Side-chain substitutions in a nanobody against a Bacillota regulator

The target is a predicted transcriptional regulator from Bacillota bacteria. Its site consists of a short loop and the helical surface around it.

Target sequence: MSVKNHLKEIRMREYLIESKSEFARFLEVNEHAYIKWENEKSAPSMEVALMVAKKLNKKVDDIWYLG

Starting nanobody: QVQLQESGGGLVQAGGSLRLSCAASGRISSDRYVGWYRQAPGKEREFVATIFSNDNKHYADSVKGRFTISRDNAKNTVYLQMNSLKPEDTAVYYCAAKSPGEGPGKKIPSDWTSYWGQGTQVTVSS

Predicted structure:
């Protein structure tokens, strides 16, 4: 069981941003960390997940879920 | 500020083609984030296609290979070429522009600003 996410779809389909780095800068998070999250190689801390959810005007479980 | 007007919708037989246009006023080239969405009766609005500033394109799986997005920067217009149309493509089609936050010294908006056109009806009969 691992943490999955919808970050790629949100970035590309809701925000229409092609660049992962640009989206990370918009979210005000570390670019390398963001890339690992989107690729499902890691997940953010609870605090960072809540901050990102707030920035996207979403709840955490709209973005991250258990696979 | 961006104002968007869709056109090119209509009634077409299955297997046919239509070309939608999204003409923009204002600074669409400075906003750069333009996409197509659609909403069928009784369904939620869904993503169809986008073209990025570097001309890379992204499509929903349901339309990939049949639809082509393009733009004409001189006319400030984005196009959606729809081929091999199916009854399932019947929907109101909307173009939207999205804008990032402002530069230094200003607050970044808490939500991404979206500008939507009024929509154009596409009806595909069997």
């Amino acid at each position: 069981m691992s943490v999955k996410n919808h970050l790629k779809e949100i970035r590309m389909r809701e925000y229409l941003i092609e660049s992962k780095s640009e989206f990370a800068r918009f979210l005000e998070v570390n670019e390398h960390a963001y890339i690992k999250w989107e690729n499902e190689k890691s997940a953010p801390s609870m605090e960072v997940a809540l901050m990102v959810a707030k920035k996207l005007n979403k709840k955490v479980d709209d973005i991250w879920y258990l696979g | 500020q961006v104002q968007l007007q869709e056109s090119g919708g209509g009634l077409v037989q299955a297997g046919g083609s239509l070309r939608l246009s999204c003409a923009a006023s204002g600074r669409i080239s400075s906003d750069r984030y333009v996409g197509w969405y659609r909403q069928a009766p009784g369904k939620e609005r869904e993503f169809v296609a986008t073209i990025f500033s570097n001309d890379n394109k992204h499509y929903a799986d349901s339309v990939k290979g049949r639809f082509t997005i393009s733009r004409d920067n001189a006319k400030n217009t984005v196009y959606l070429q729809m081929n091999s149309l199916k009854p399932e493509d019947t929907a109101v089609y909307y173009c939207a522009a999205k804008s990032p936050g402002e530069g230094p010294g200003k607050k970044i908006p808490s939500d991404w600003t979206s500008y939507w056109g009024q929509g154009t009806q596409v009806t595909v009969s069997s």

On the target, the loop runs from Leu16 to Glu18, while Met12 to Tyr15, Glu22, Phe26, Leu27 and Lys55 lie in helices. Numbering is sequential along each chain and follows no antibody scheme. All structures and effects here come from comparing computed models, and none is measured. Each round makes one substitution in the current lead, the best design so far.

Q: In CDR1, binder Tyr33 rests against target Leu16 and hydrogen-bonds to Glu22. What does changing tyrosine 33 to arginine do?

A: Predicted affinity rises, and this becomes the current lead. Arg33 forms a salt bridge with Glu22, hydrogen-bonds to the Leu16 backbone and lies against Leu16 and Ile17. Binder Asn54 and Asn56 also gain contacts with target Glu18. A positive charge probably suits the acidic Glu22 better than a neutral hydroxyl does.

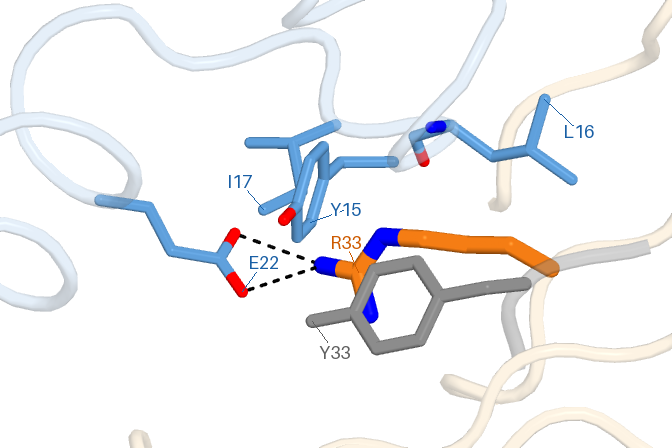
Tyrosine 33 to arginine, with the old side chain gray, the new one orange, and target Tyr15, Leu16, Ile17 and Glu22 blue. Only one of the repeated predictions is pictured each time, with dashes for its possible hydrogen bonds; the text goes by what most predictions agree on, which may be fewer bonds.

Q: Binder Phe52, in CDR2, nestles among target Met12, Leu16, Ile17 and Glu18. How does phenylalanine 52 to tyrosine fare?

A: It is expected to reduce affinity greatly, so Phe52 stays. The variant cannot be placed reliably on the target. The added hydroxyl may lack room or a hydrogen-bond partner.

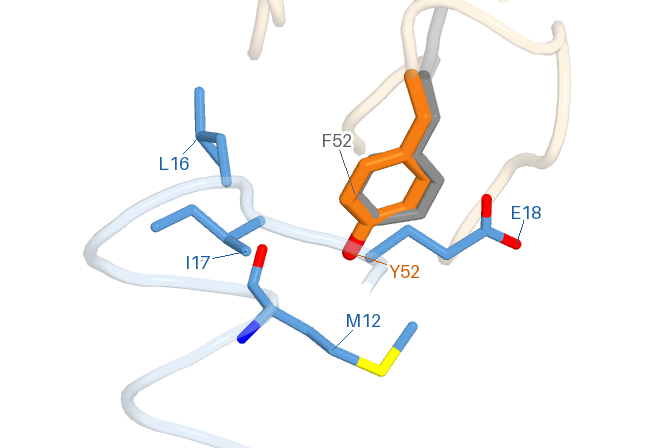
Phenylalanine 52 to tyrosine, overlaid on the earlier pose, with target Met12, Leu16, Ile17 and Glu18.

Q: From CDR3, binder Lys98 hydrogen-bonds to the backbone of target Glu14 and leans on Leu16. What follows from lysine 98 to serine?

A: Predicted affinity falls, and Lys98 is kept. Serine only grazes target Tyr15 and Leu16, and the nanobody shifts. Binder Trp112 loses its packing against Tyr15, while binder Lys107 approaches the similarly charged target Lys58. Serine is probably too short to reach the Glu14 backbone.

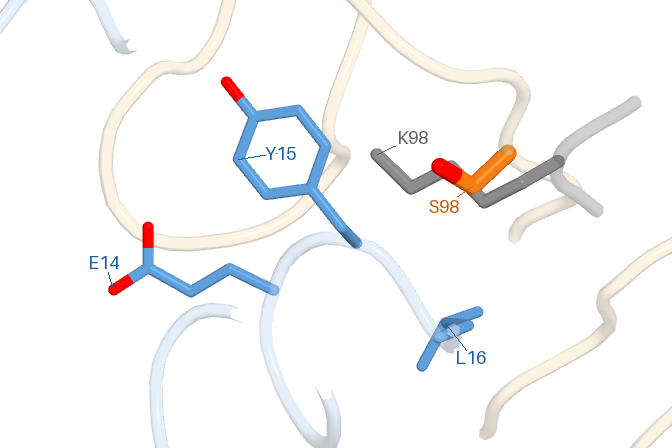
Lysine 98 to serine, with target Glu14, Tyr15 and Leu16.

Q: Binder His58, in CDR2, contacts target Met12 and Arg13, hydrogen-bonding to the latter. What about histidine 58 to leucine?

A: This is computed to be strongly unfavorable and is dropped. No dependable binding arrangement emerges, perhaps because leucine's side chain cannot supply the hydrogen bond.

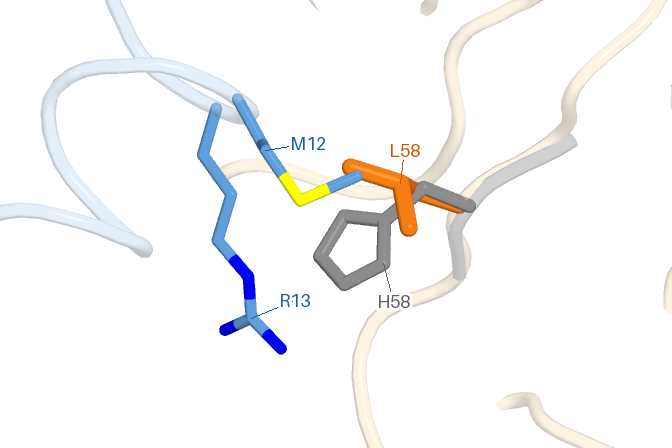
Histidine 58 to leucine, overlaid on the earlier pose, with target Met12 and Arg13.

Q: Binder Arg33 pairs with target Glu22 and contacts Leu16 and Ile17. What is the effect of arginine 33 to leucine?

A: Predicted affinity falls steeply, so Arg33 remains. The nanobody's position becomes uncertain. Unlike tyrosine or arginine, leucine offers Glu22 no polar partner, which may explain the loss.

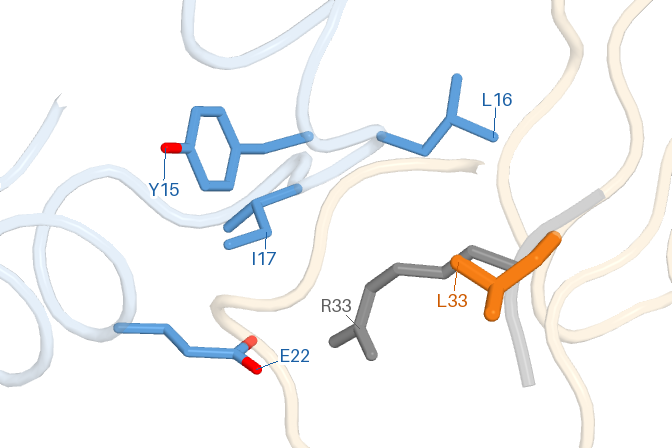
Arginine 33 to leucine, with target Tyr15, Leu16, Ile17 and Glu22.

Q: Binder Thr50, in CDR2, sits against target Leu16. How does threonine 50 to arginine compare?

A: It is expected to reduce affinity sharply and is set aside. The modelled complex is too uncertain to read for contacts. A long, charged side chain probably fits poorly beside the hydrophobic Leu16.

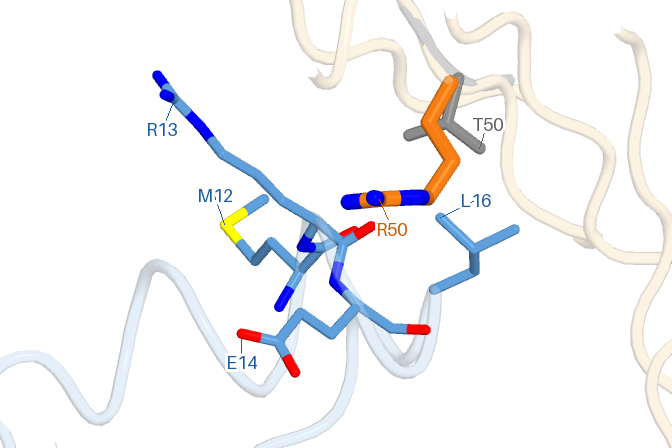
Threonine 50 to arginine, overlaid on the earlier pose, with target Met12, Arg13, Glu14 and Leu16.

Q: Binder His58 still touches target Met12 and bonds to Arg13. What happens with histidine 58 to tryptophan?

A: Predicted affinity falls a long way, and His58 is retained. The variant has no convincing placement. Taken with the leucine result, this suggests that the position needs both histidine's compact shape and its hydrogen-bond geometry.

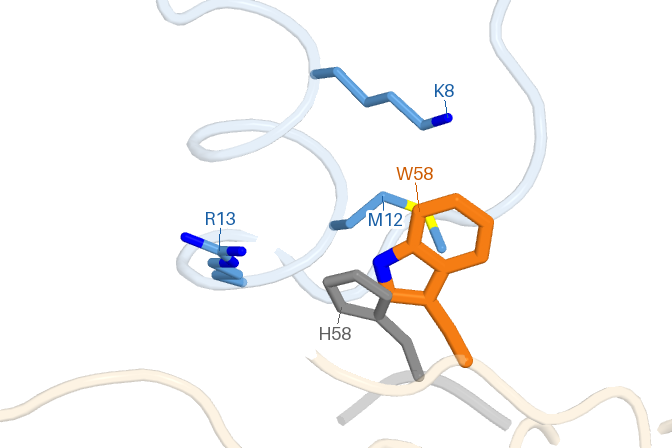
Histidine 58 to tryptophan, with target Lys8, Met12 and Arg13.

Q: In CDR3, binder Ile108 lies against target Phe26. What does isoleucine 108 to lysine do?

A: It is expected to enhance affinity, and Lys108 joins Arg33 in the current lead. The lysine makes only glancing contact with Phe26, so the contacts do not explain the gain.

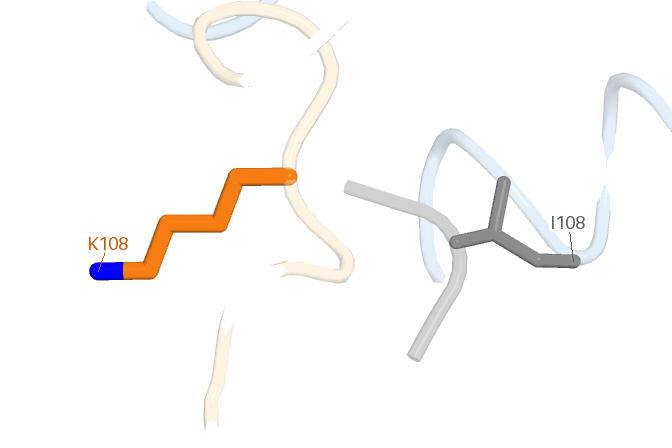
Isoleucine 108 to lysine, with the earlier binder overlaid on the new pose and no target residue near enough to draw.

Q: Binder Thr50 remains in contact with target Leu16. What comes of threonine 50 to isoleucine?

A: The substitution is computed to be highly unfavorable, so Thr50 stays. No trustworthy complex is obtained. Isoleucine and arginine are both larger than threonine and lack its hydroxyl, so tight space or a need for that group may be responsible.

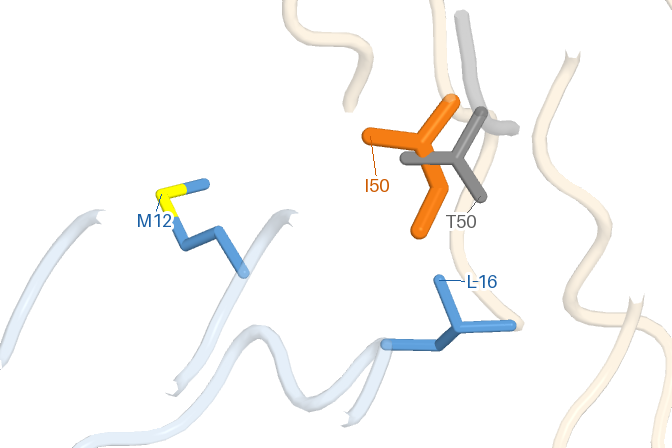
Threonine 50 to isoleucine, with target Met12 and Leu16.

Q: Binder Val34, in CDR1, only brushes target Leu16. How does valine 34 to isoleucine fare?

A: This is computed to be favorable, and Ile34 is carried forward. Contact with Leu16 remains marginal and does not account for the result. The larger side chain may fill the nanobody's own interior better, steadying its neighbor Arg33.

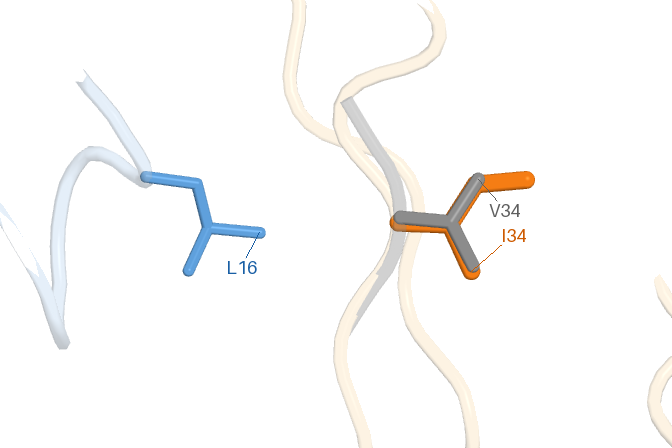
Valine 34 to isoleucine, with target Leu16.

Q: In CDR2, binder Asn56 rests on target Glu18 and hydrogen-bonds to it. What follows from asparagine 56 to tyrosine?

A: Predicted affinity falls sharply, leaving the current lead unchanged. How the variant would sit is unclear. A bulky ring probably cannot reproduce the small amide's fit against Glu18.

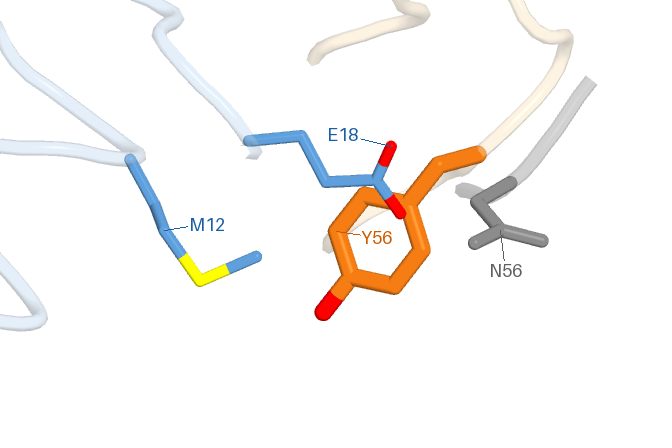
Asparagine 56 to tyrosine, overlaid on the earlier pose, with target Met12 and Glu18.

Q: Binder Ile34 makes only faint contact with target Leu16. What about isoleucine 34 to asparagine?

A: It is expected to reduce affinity greatly, so Ile34 is kept. Asparagine likewise just skims Leu16, while target Tyr15 loses its packing with binder Trp112 and meets binder Lys98 instead. The effect seems indirect, and all three residues tried fit a preference for hydrophobic bulk inside the nanobody.

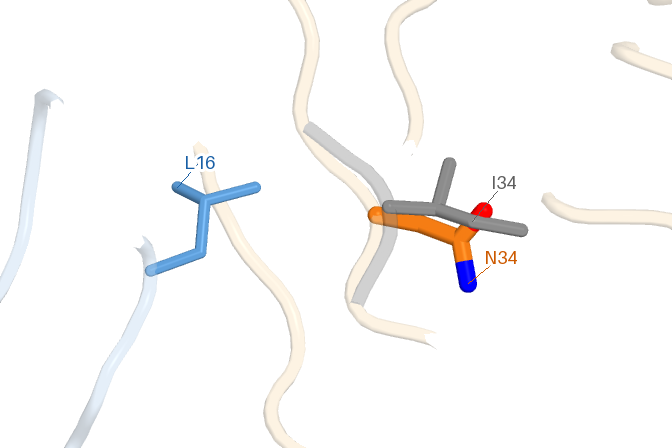
Isoleucine 34 to asparagine, with target Leu16.

Q: Binder Lys98 still bonds to the target's Glu14 backbone and touches Leu16. What does lysine 98 to serine do with Ile34 and Lys108 now in the binder?

A: Predicted affinity falls steeply, and Lys98 again stays. Serine contacts Leu16 but makes no bond to Glu14. Binder Arg33 also loses its bond to the Leu16 backbone, and binder Pro109 its packing against target Phe26. Both serine rounds suggest that the lysine helps hold other contacts in place.

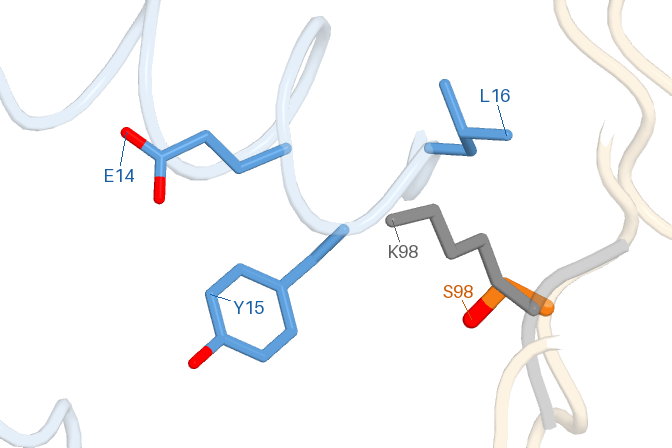
Lysine 98 to serine, shown beside target Glu14, Tyr15 and Leu16.

Q: Binder Asn56 retains its packing and hydrogen bond with target Glu18. How does asparagine 56 to phenylalanine compare?

A: It is computed to be strongly unfavorable and is not kept. The binding geometry is unresolved. An aromatic ring, with or without a hydroxyl, appears to be a poor replacement for the amide.

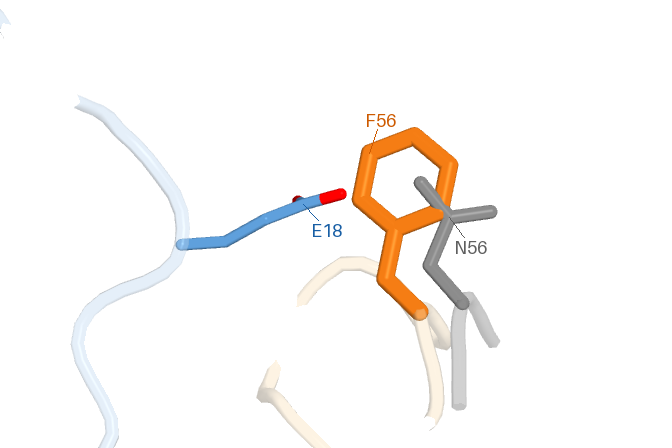
Asparagine 56 to phenylalanine, overlaid on the earlier pose, with target Glu18.

Q: Binder Lys108 scarcely reaches target Phe26. What is the effect of lysine 108 to phenylalanine?

A: Predicted affinity falls, so Lys108 remains. The ring settles against target Lys55 without a net benefit. Since lysine outranks both isoleucine and phenylalanine, this peripheral position may prefer a polar side chain, though the contacts do not show why.

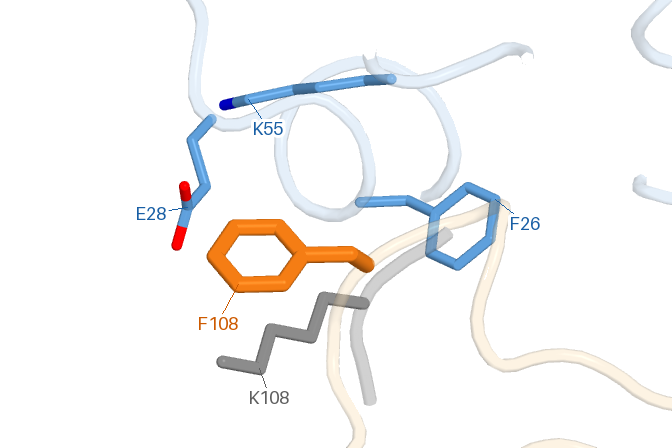
Lysine 108 to phenylalanine, with target Phe26, Glu28 and Lys55.

Q: Binder Asn54, in CDR2, hydrogen-bonds to target Glu18. What happens with asparagine 54 to tyrosine?

A: It is expected to reduce affinity, and Asn54 is retained. Tyrosine finds no consistent partner on the target, so the lost hydrogen bond is the likely cost.

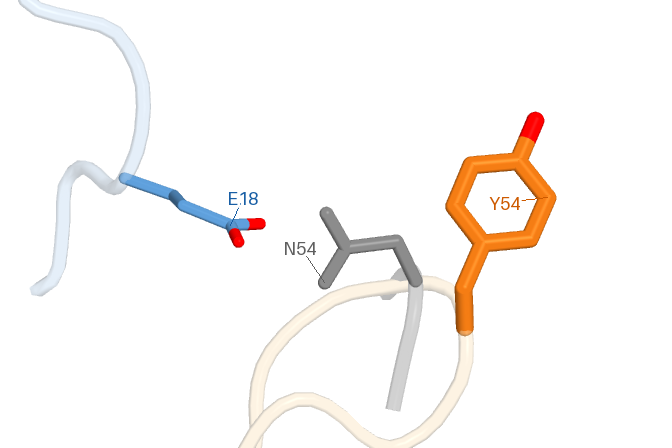
Asparagine 54 to tyrosine, with target Glu18.

Q: Binder Arg33 forms a salt bridge with target Glu22, lies against Leu16 and bonds to its backbone. What does arginine 33 to lysine do?

A: Predicted affinity is about the same, and the current lead keeps Arg33. Lysine preserves the salt bridge and the Leu16 packing without the backbone bond, suggesting that charge and reach matter most here.

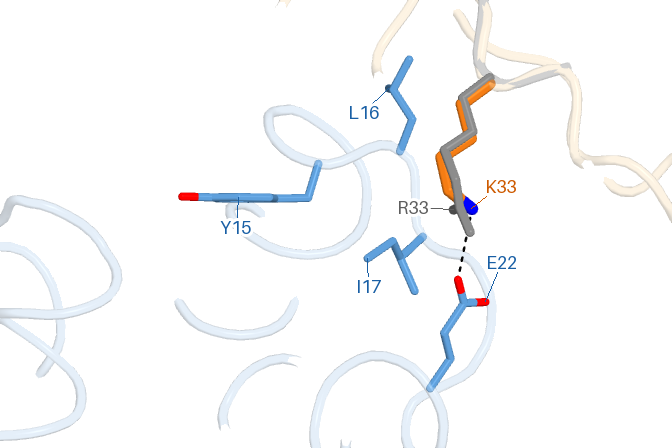
Arginine 33 to lysine, with target Tyr15, Leu16, Ile17 and Glu22.

The top-ranked design combines tyrosine 33 to arginine, valine 34 to isoleucine and isoleucine 108 to lysine. Its predicted affinity is far above that of the start, and its interface is modelled with moderate confidence.

Final nanobody: QVQLQESGGGLVQAGGSLRLSCAASGRISSDRRIGWYRQAPGKEREFVATIFSNDNKHYADSVKGRFTISRDNAKNTVYLQMNSLKPEDTAVYYCAAKSPGEGPGKKKPSDWTSYWGQGTQVTVSS

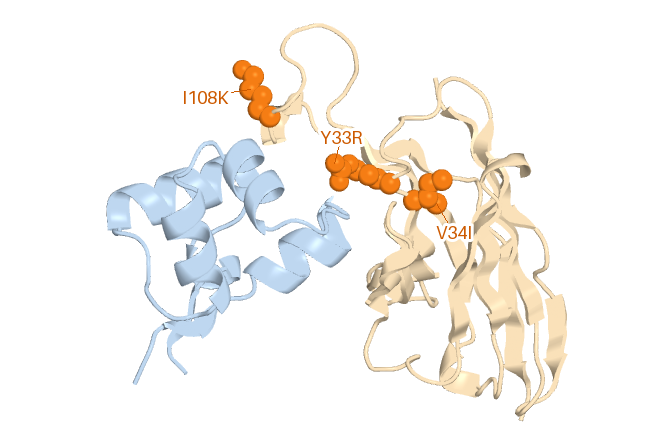
The whole final complex, with the target pale blue, the binder pale orange and the side chains that differ from the start as orange spheres.

Against this target, the predictions favor a binder that surrounds Leu16 and gives the nearby glutamates polar partners. On the binder, that means a long, positive arginine or lysine at 33 for target Glu22, and the small amides Asn54 and Asn56 for target Glu18. It also means Phe52 and a compact Thr50 against target Leu16, His58 beside target Met12 and Arg13, and Lys98 reaching the target's Glu14 backbone. Where the binder makes little direct contact, the predictions favor hydrophobic isoleucine at 34 and polar lysine at 108.

In the model, binder framework residues Tyr37 and Phe47 also engage target Arg13, binder Pro109 meets target Phe26 and Lys55, and binder Trp112 covers target Tyr15, Ile17 and Phe26, although none of these is varied. The predictions argue against giving the binder leucine or tyrosine at 33, asparagine at 34, extra bulk at 50, a ring hydroxyl at 52, aromatic rings at 54, 56 or 108, leucine or tryptophan at 58, or a short side chain at 98.